# Design review: a helical minibinder on a metal-sensitive transcriptional regulator

## The surface being covered

The target is a metal-sensitive transcriptional regulator from a Chloroflexota bacterium, and the sequence shown may be only one domain of it. The surface covered by the binder is built almost entirely from helices. It is largely greasy, with aliphatic side chains, methionines and a tyrosine, and it has acidic residues towards one edge and arginines towards another. A short glycine-containing turn interrupts it. The binder is an 84-residue minibinder. All structures and binding effects described here were computed, not measured in a laboratory.

Target sequence: MQTTADRERNFRHSYTKDRRELLNRLNRIEGQVRGIRRLIGDEAYCLDVLQQVEAMTAAADQVALLLLEDHIDGCLTHAIESGEGAPYVNEVMSVVRRAMGRRTARRGVAKGARPG

Starting design: GKEEVAEQLREAVDEYKDDPEELFEVVSELYEEIKKADVSPSEKNIMAAMIARAFEFILLVILSGDGDRYRDFFERQIDRLAAR

This is the structural model for those sequences.
Amino acid sequence: MQTTADRERNFRHSYTKDRRELLNRLNRIEGQVRGIRRLIGDEAYCLDVLQQVEAMTAAADQVALLLLEDHIDGCLTHAIESGEGAPYVNEVMSVVRRAMGRRTARRGVAKGARPG
Amino acid sequence: GKEEVAEQLREAVDEYKDDPEELFEVVSELYEEIKKADVSPSEKNIMAAMIARAFEFILLVILSGDGDRYRDFFERQIDRLAAR
Repeated sequence: MQTTADRERNFRHSYTKDRRELLNRLNRIEGQVRGIRRLIGDEAYCLDVLQQVEAMTAAADQVALLLLEDHIDGCLTHAIESGEGAPYVNEVMSVVRRAMGRRTARRGVAKGARPG
Repeated sequence: GKEEVAEQLREAVDEYKDDPEELFEVVSELYEEIKKADVSPSEKNIMAAMIARAFEFILLVILSGDGDRYRDFFERQIDRLAAR
């Protein structure tokens, strides 16, 4: 019989649904890292290397999306049953605030200037 | 109540799905109102869960760059919480 602590632990590890896919995506990222190392070692054109770094970054973003999707699927019941809604809100707010900071640094304010 | 919060969150997402910074401010304001609400601890916990879903939606938008991709998923999550 699961205890409350066991359910909280499962909540924190909600990515088990897609573990194989996550690991496969990470394997591909490892290959991209090795490819980038090879390009740099061969003194490839800087912008070609940067393009490959951007591709690796996009691949990492997809891993983050899958983790979050699995987390959301896993956490609905837990937050309600545990009575820990407010601590969880604060946790997610912190993550979002940091992600907004990274987005601003990566994309600049030019995206905000586009017609809405 | 929780039905009003669900409606406010659906409206906020519809309006600000492409502006995660503004959506963050709107959701944060609603969360401050929820903290003051004179409702049962059970209902307040459901309302907090709805707020968490909205912050998760913001994160999905930031990571994907796409305010439309997860909107239906978000709305289904809110509807399930409101039904509790």

In the starting model, three binder helices met the target. On helix 2, the binder's Phe24 sat among target Met93, Val96, Arg97 and Met100. Helix 3 ran through the middle, from Asn45 at the target's turn (Gly83 to Gly85), past Glu56 near Ile72, Tyr88 and Val92, to Ile62 near Met100 and Arg103. Helix 4 added Tyr70 and Phe73 beside target Glu69 and Ile72.

## Y31H and F73M

The first design combined Y31H on helix 2 with F73M on helix 4. The pair was predicted to be harmless, about level with the starting design, which stayed the running best. Binder Tyr31 had touched target Val89 and Met93; His31 kept only Val89. Phe73 had rested against target Ile72, and Met73 held no lasting contact. Both positions may lie where modest losses cost little, though the two effects were not separated.

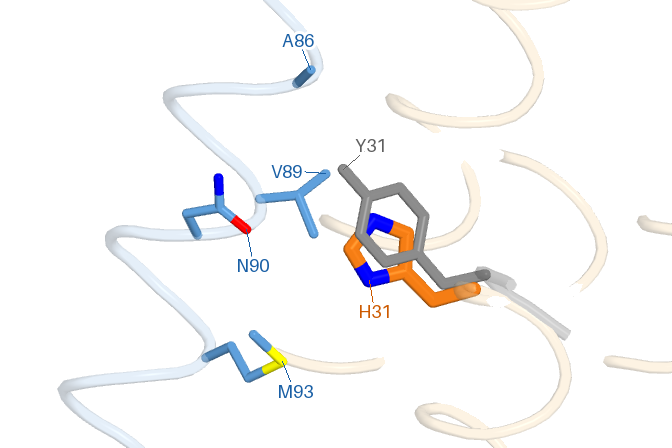
Close-up of Y31H, with the old side chain in gray, the new one in orange, and target residues Ala86, Val89, Asn90 and Met93 in blue. The close-ups each come from a single predicted structure, whose polar contacts are dashed; the description keeps to bonds found in a majority of the models.

## F24R

This design made one replacement, F24R, on helix 2. It was predicted to weaken binding, and the running best was unchanged. Phe24 had nestled among target Met93, Val96, Arg97 and Met100, whereas Arg24 kept only Val96 and Met100. Nearby, binder Ile58 lost Val96 and Ser64 lost Leu65, while Phe55 gained Val96. A likely reason is that a charged side chain suits this mostly apolar pocket less well than an aromatic ring.

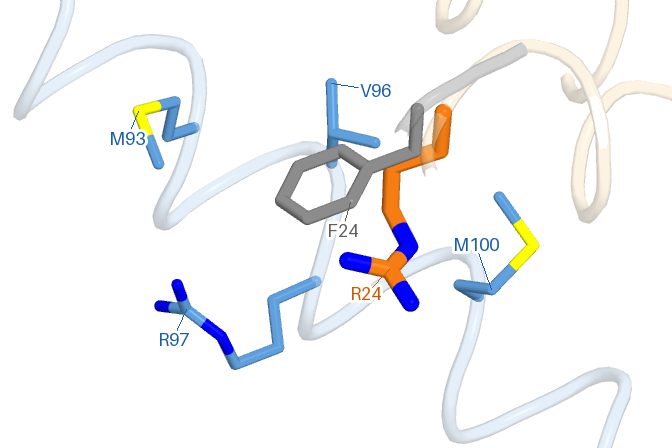
Close-up of F24R beside target residues Met93, Val96, Arg97 and Met100.

## A49L, A52D, L63V and R84K

Three replacements on helix 3, A49L, A52D and L63V, were joined by R84K at the chain's end. Together they underperformed the running best in silico and were not carried forward. Leu49 reached more of the target, adding Ala79 and Gly85 to Ile80. Asp52, however, made only marginal contact around Tyr88, and the neighbouring binder Glu56 lost both its hydrogen bond to Tyr88 and its packing there. Val63 exchanged Ala64 for Asp61 and kept Leu65; Lys84 changed little. Placing a charge at position 52, among apolar neighbours, may have contributed, but the group hides each share.

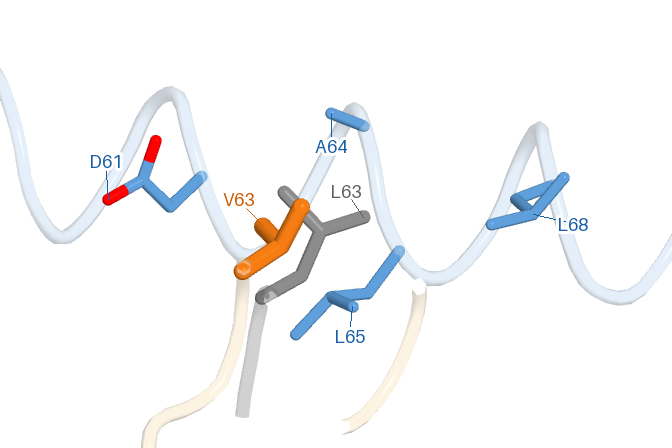
Close-up of L63V with target residues Asp61, Ala64, Leu65 and Leu68.

## N45D, F55L, L60A and L81V

This design trimmed or altered four contact positions: N45D, F55L and L60A on helix 3, and L81V on helix 4. The set was predicted to be tolerated, roughly matching the running best, which stayed in place. That is surprising given the contacts. Asn45 had hydrogen-bonded through its side chain to the backbone of target Ile80 and Gly85, and Asp45 only grazed the turn. Leu55 lost Val89, Ala60 kept marginal contact with Leu65 and Leu68, and Val81 lost its hold on Ile80. The modelled contacts do not explain why so many losses cost so little.

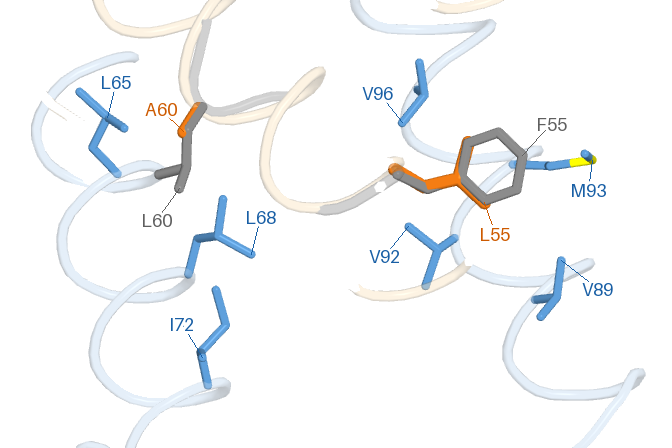
Close-up of F55L and L60A with target residues Leu65, Leu68, Ile72, Val89, Val92, Met93 and Val96.

## Y31L and R53F

Here Y31L on helix 2 was paired with R53F on helix 3. Binding was predicted to be essentially unaffected, so the running best stood. Like His31 before it, Leu31 kept target Val89 and lost Met93. Phe53 held Leu76, which Arg53 had already touched, and added Ile72. The gain at one position may have offset the loss at the other, but the pair cannot show this.

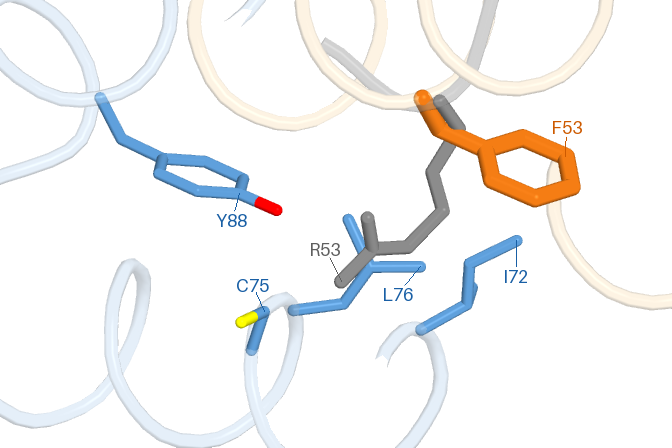
Close-up of R53F with target residues Ile72, Cys75, Leu76 and Tyr88.

## P20L, F24L, I62L and F73R

This design changed P20L and F24L on helix 2, I62L on helix 3 and F73R on helix 4. It was predicted to be neither helpful nor harmful, and the running best was kept. Leu20 gained firmer contact with target Met100. Leu24 gave up Met93 but kept Val96, Arg97 and Met100, so this apolar replacement preserved more of the pocket than Arg24 had. Leu62 held its three neighbours, Ala99, Met100 and Arg103. Arg73 left Ile72 but formed a salt bridge with the target's Asp73, an opposite-charge pairing that may have offset the lost packing.

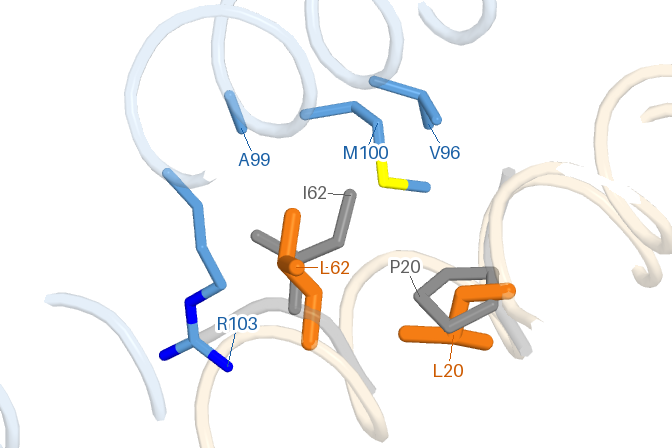
Close-up of I62L and P20L with target residues Val96, Ala99, Met100 and Arg103.

## E56I

A single replacement, E56I, was made in the middle of helix 3. It was predicted to strengthen binding and became the new running best. Glu56 had lain against target Ile72, Tyr88 and Val92 and hydrogen-bonded to Tyr88. Ile56 lost that bond but kept all three packing contacts. The probable reason is that an apolar side chain suits this greasy patch better than a charged one, even at the price of a hydrogen bond. Alongside, binder Arg53 gained Ile72 and Leu60 lost it.

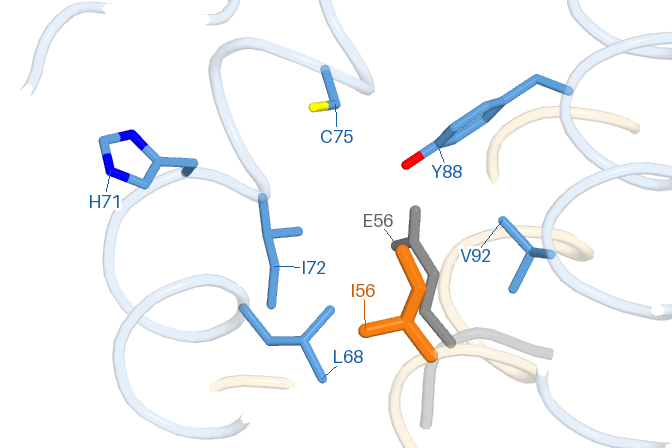
Close-up of E56I with target residues Leu68, His71, Ile72, Cys75, Tyr88 and Val92.

## E21D and L60M

Building on Ile56, this design added E21D on helix 2 and L60M on helix 3. The pair was predicted to be advantageous, and both replacements entered the running best. Glu21 had touched target Met100 and hydrogen-bonded to Thr104; Asp21 instead formed a salt bridge with Arg103. Met60 kept Leu68 and added Leu65. An acid facing an arginine and a longer apolar chain among leucines are both sensible matches, but which one mattered was not isolated.

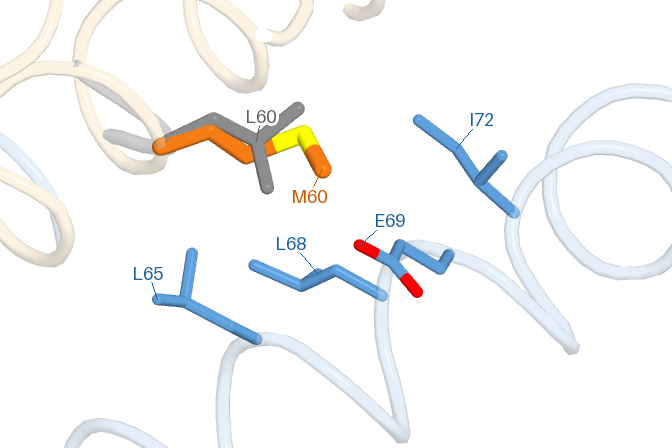
Close-up of L60M with target residues Leu65, Leu68, Glu69 and Ile72.

## R53M, Q77N, R80M and R84H

This design replaced three arginines and a glutamine: R53M on helix 3, Q77N and R80M on helix 4, and R84H at the chain's end. It outperformed the running best in silico, and all four replacements were carried forward. Yet most direct changes were losses. Met53 kept target Leu76 but not Ile72, Asn77 lost a hydrogen bond to Asp73, Met80 lost a salt bridge with the same residue, and His84 let go of Ile80. Small gains appeared elsewhere, with binder Ile56 reaching Leu68 and Leu81 reaching Leu76, while Tyr70 lost Glu69. The contacts do not account for the predicted gain, and no single replacement can be credited.

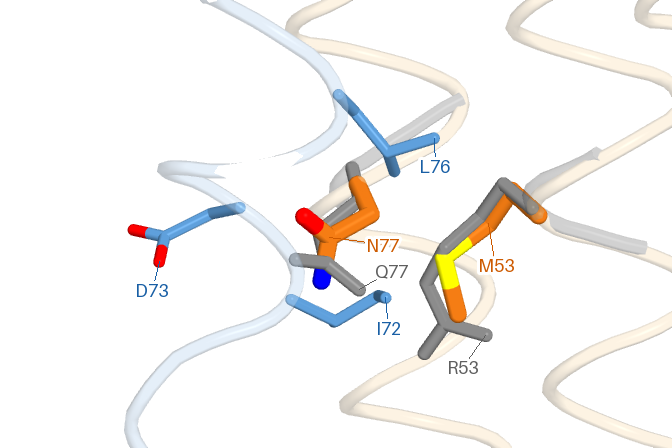
Close-up of R53M and Q77N with target residues Ile72, Asp73 and Leu76.

## D19L, F24M, I56A and F73L

Four positions changed at once: D19L in a loop, F24M on helix 2, I56A on helix 3 and F73L on helix 4. The combination was predicted to be severely damaging, and the running best was retained. The model could not place this design reliably, so its new contacts cannot be read. Before the change, Phe24, Ile56 and Phe73 all lay against the target, while Asp19 had no lasting contact. Shrinking or reshaping three apolar anchors together is a plausible cause, but the blame cannot be divided.

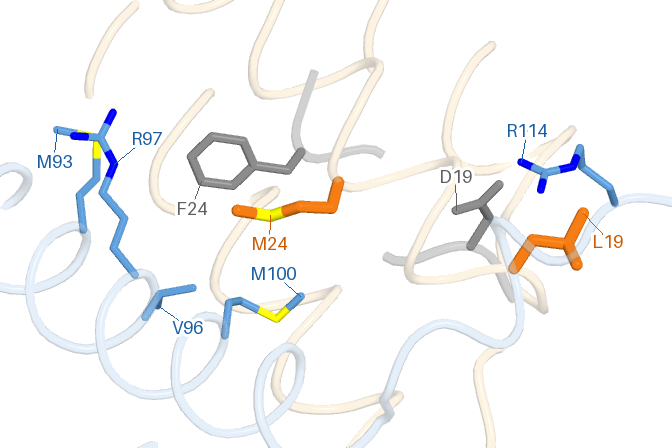
Close-up of F24M and D19L with target residues Met93, Val96, Arg97, Met100 and Arg114.

## I51L

One replacement was made here, I51L on helix 3. It was predicted to be harmless, with no meaningful change from the running best, which was kept. Ile51 had rested against target Val89, and Leu51 only grazed it, while binder Tyr31 gained a hydrogen bond to Asn90. The two side chains are alike in size and polarity, which probably explains the small effect.

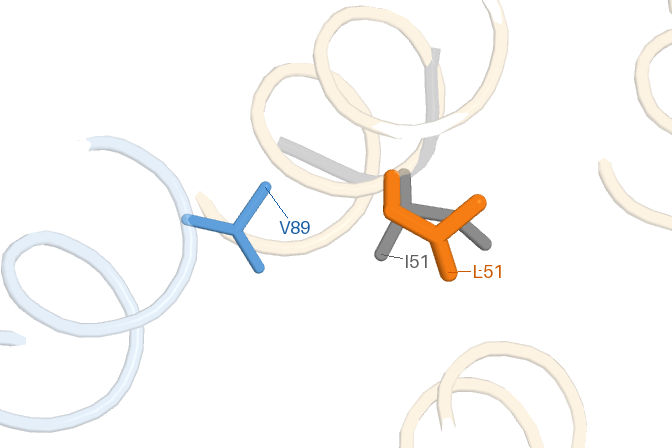
Close-up of I51L with target residue Val89.

## F73R

F73R, seen earlier in a group, was now made alone on helix 4 of the improved design. It was predicted to destabilize the complex strongly, and the running best remained. Phe73 had touched target Glu69 and Ile72; Arg73 kept Glu69 only. This time the model showed no salt bridge with the target's Asp73, so the lost apolar contact may have gone uncompensated. Even so, binder Tyr70 regained Glu69 and Met53 gained Ile72, and the contacts alone do not explain so large a drop.

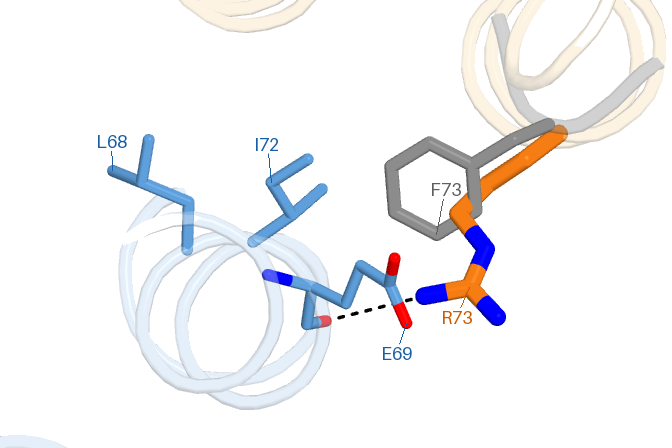
Close-up of F73R with target residues Leu68, Glu69 and Ile72.

## D21E, I56N, M60L and A82L

This design restored two starting residues, through D21E and M60L, and added I56N and A82L. The group was predicted to be harmful, and none of it was kept. Glu21 exchanged the salt bridge with target Arg103 for a hydrogen bond to Thr104. Asn56 gained a hydrogen bond to Tyr88 but lost Leu68. Leu60 gave up Glu69 and gained Ile72, and position 82 had no lasting contact before or after. A polar side chain in the greasy patch around position 56 is a reasonable suspect, though not an isolated one.

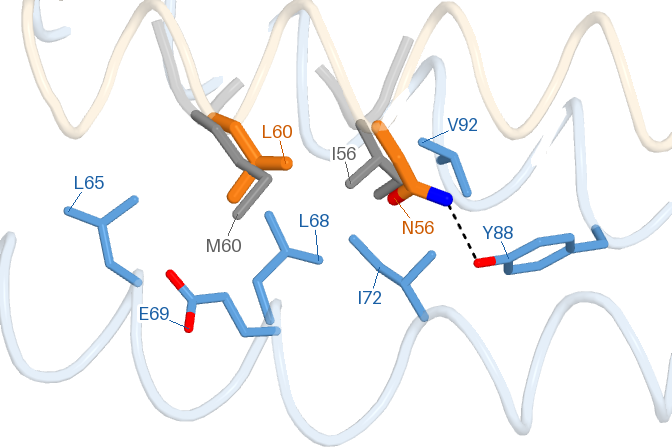
Close-up of I56N and M60L with target residues Leu65, Leu68, Glu69, Ile72, Tyr88 and Val92.

## F24D and L81V

F24D on helix 2 was combined with L81V on helix 4. The pair was predicted to be highly damaging, leaving the running best untouched. No reliable placement emerged, so the new contacts are unknown. Phe24 had filled the pocket formed by target Met93, Val96, Arg97 and Met100, and Leu81 had touched Leu76 and Ile80. A charge in place of the aromatic ring is the likelier problem, since L81V had been tolerated in an earlier group, but the two were not tested apart.

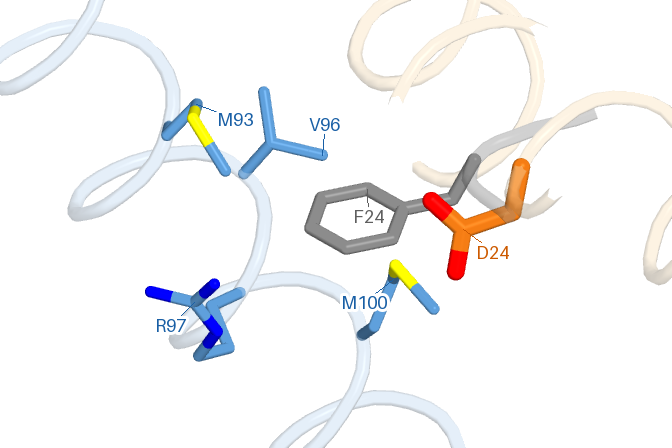
Close-up of F24D, laid onto the earlier design's pose, with target residues Met93, Val96, Arg97 and Met100.

## A52L

This design enlarged one small residue on helix 3 through A52L. It was predicted to weaken binding and was not adopted. Leu52 touched more of the target than Ala52 had, adding Leu76 and Val92 to Tyr88 and Val89. Elsewhere, however, binder Asn45 lost its hydrogen bonds to the backbone of Ile80 and Gly85, and Asp21 lost Met100. The extra bulk may have disturbed the fit of the surrounding interface.

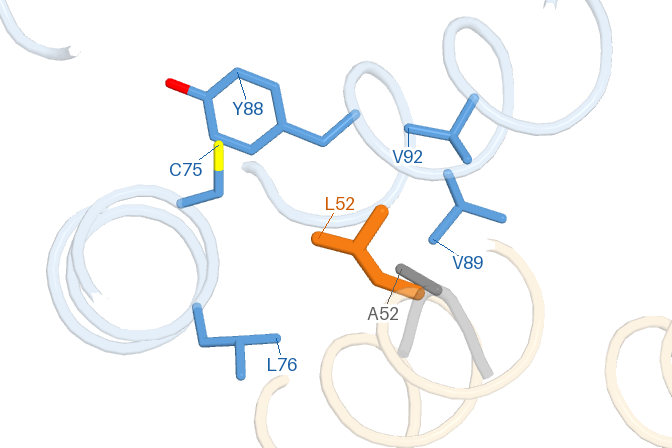
Close-up of A52L with target residues Cys75, Leu76, Tyr88, Val89 and Val92.

## N45Y

The replacement here was N45Y, at the start of helix 3. It was predicted to be severely harmful, and the running best stood. Tyr45 still touched target Gly83 but lost the hydrogen bonds to the backbone of Ile80 and Gly85. Binder Ala48, Ile51 and Asp21 also lost their target contacts. Because Asp45 had been tolerated in a group without those bonds, the size of the tyrosine ring is the likelier difficulty beside this tight turn.

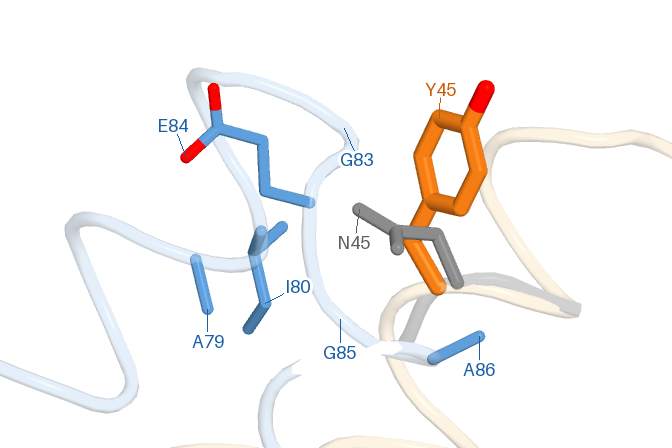
Close-up of N45Y with target residues Ala79, Ile80, Gly83, Glu84, Gly85 and Ala86.

## The overall best design

The best design was the one completed by R53M, Q77N, R80M and R84H, which also carried E56I, E21D and L60M. It was predicted to bind far better than the starting design, and its interface was modelled with confidence.

Final design: GKEEVAEQLREAVDEYKDDPDELFEVVSELYEEIKKADVSPSEKNIMAAMIAMAFIFILMVILSGDGDRYRDFFERNIDMLAAH

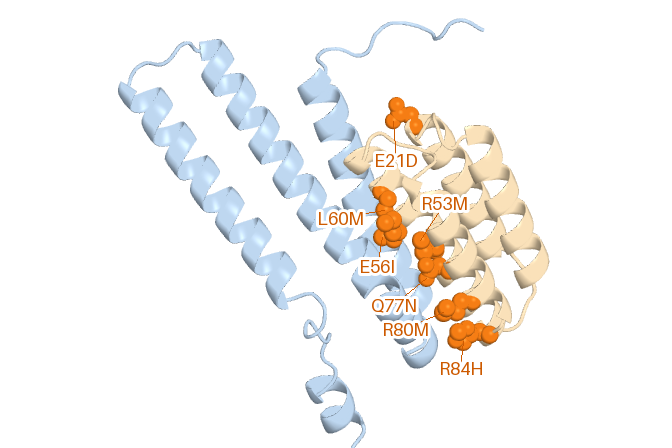
The whole final complex, with the target in pale blue, the binder in pale orange, and side chains that differ from the start as orange spheres.

## What this target wants from a binder

The predictions favor an apolar core. Position 56 carried the clearest lesson: isoleucine beat glutamate in a direct comparison beside target Ile72, Tyr88 and Val92, and the groups containing asparagine or alanine there fared worse. Position 24 favored phenylalanine. Arginine alone weakened predicted binding, and groups with aspartate or methionine did far worse, although leucine was tolerated in one group. Phenylalanine was also the safer choice at position 73, where arginine's effect depended on the surrounding design.

Small or compact residues suited the tighter places. Alanine at position 52 was preferred to leucine, and asparagine at position 45 was strongly preferred to tyrosine beside the glycine turn. Positions 31 and 51 looked more forgiving, though the changes at 31 were tested only in pairs.

An aspartate at position 21, facing target Arg103, and methionine at position 60 came with a predicted gain, but only together. The same caution applies to the changes at 53, 77, 80 and 84. Overall, the predictions advise against charges in the greasy pockets, against bulk near the turn, and against judging a replacement by its number of contacts alone.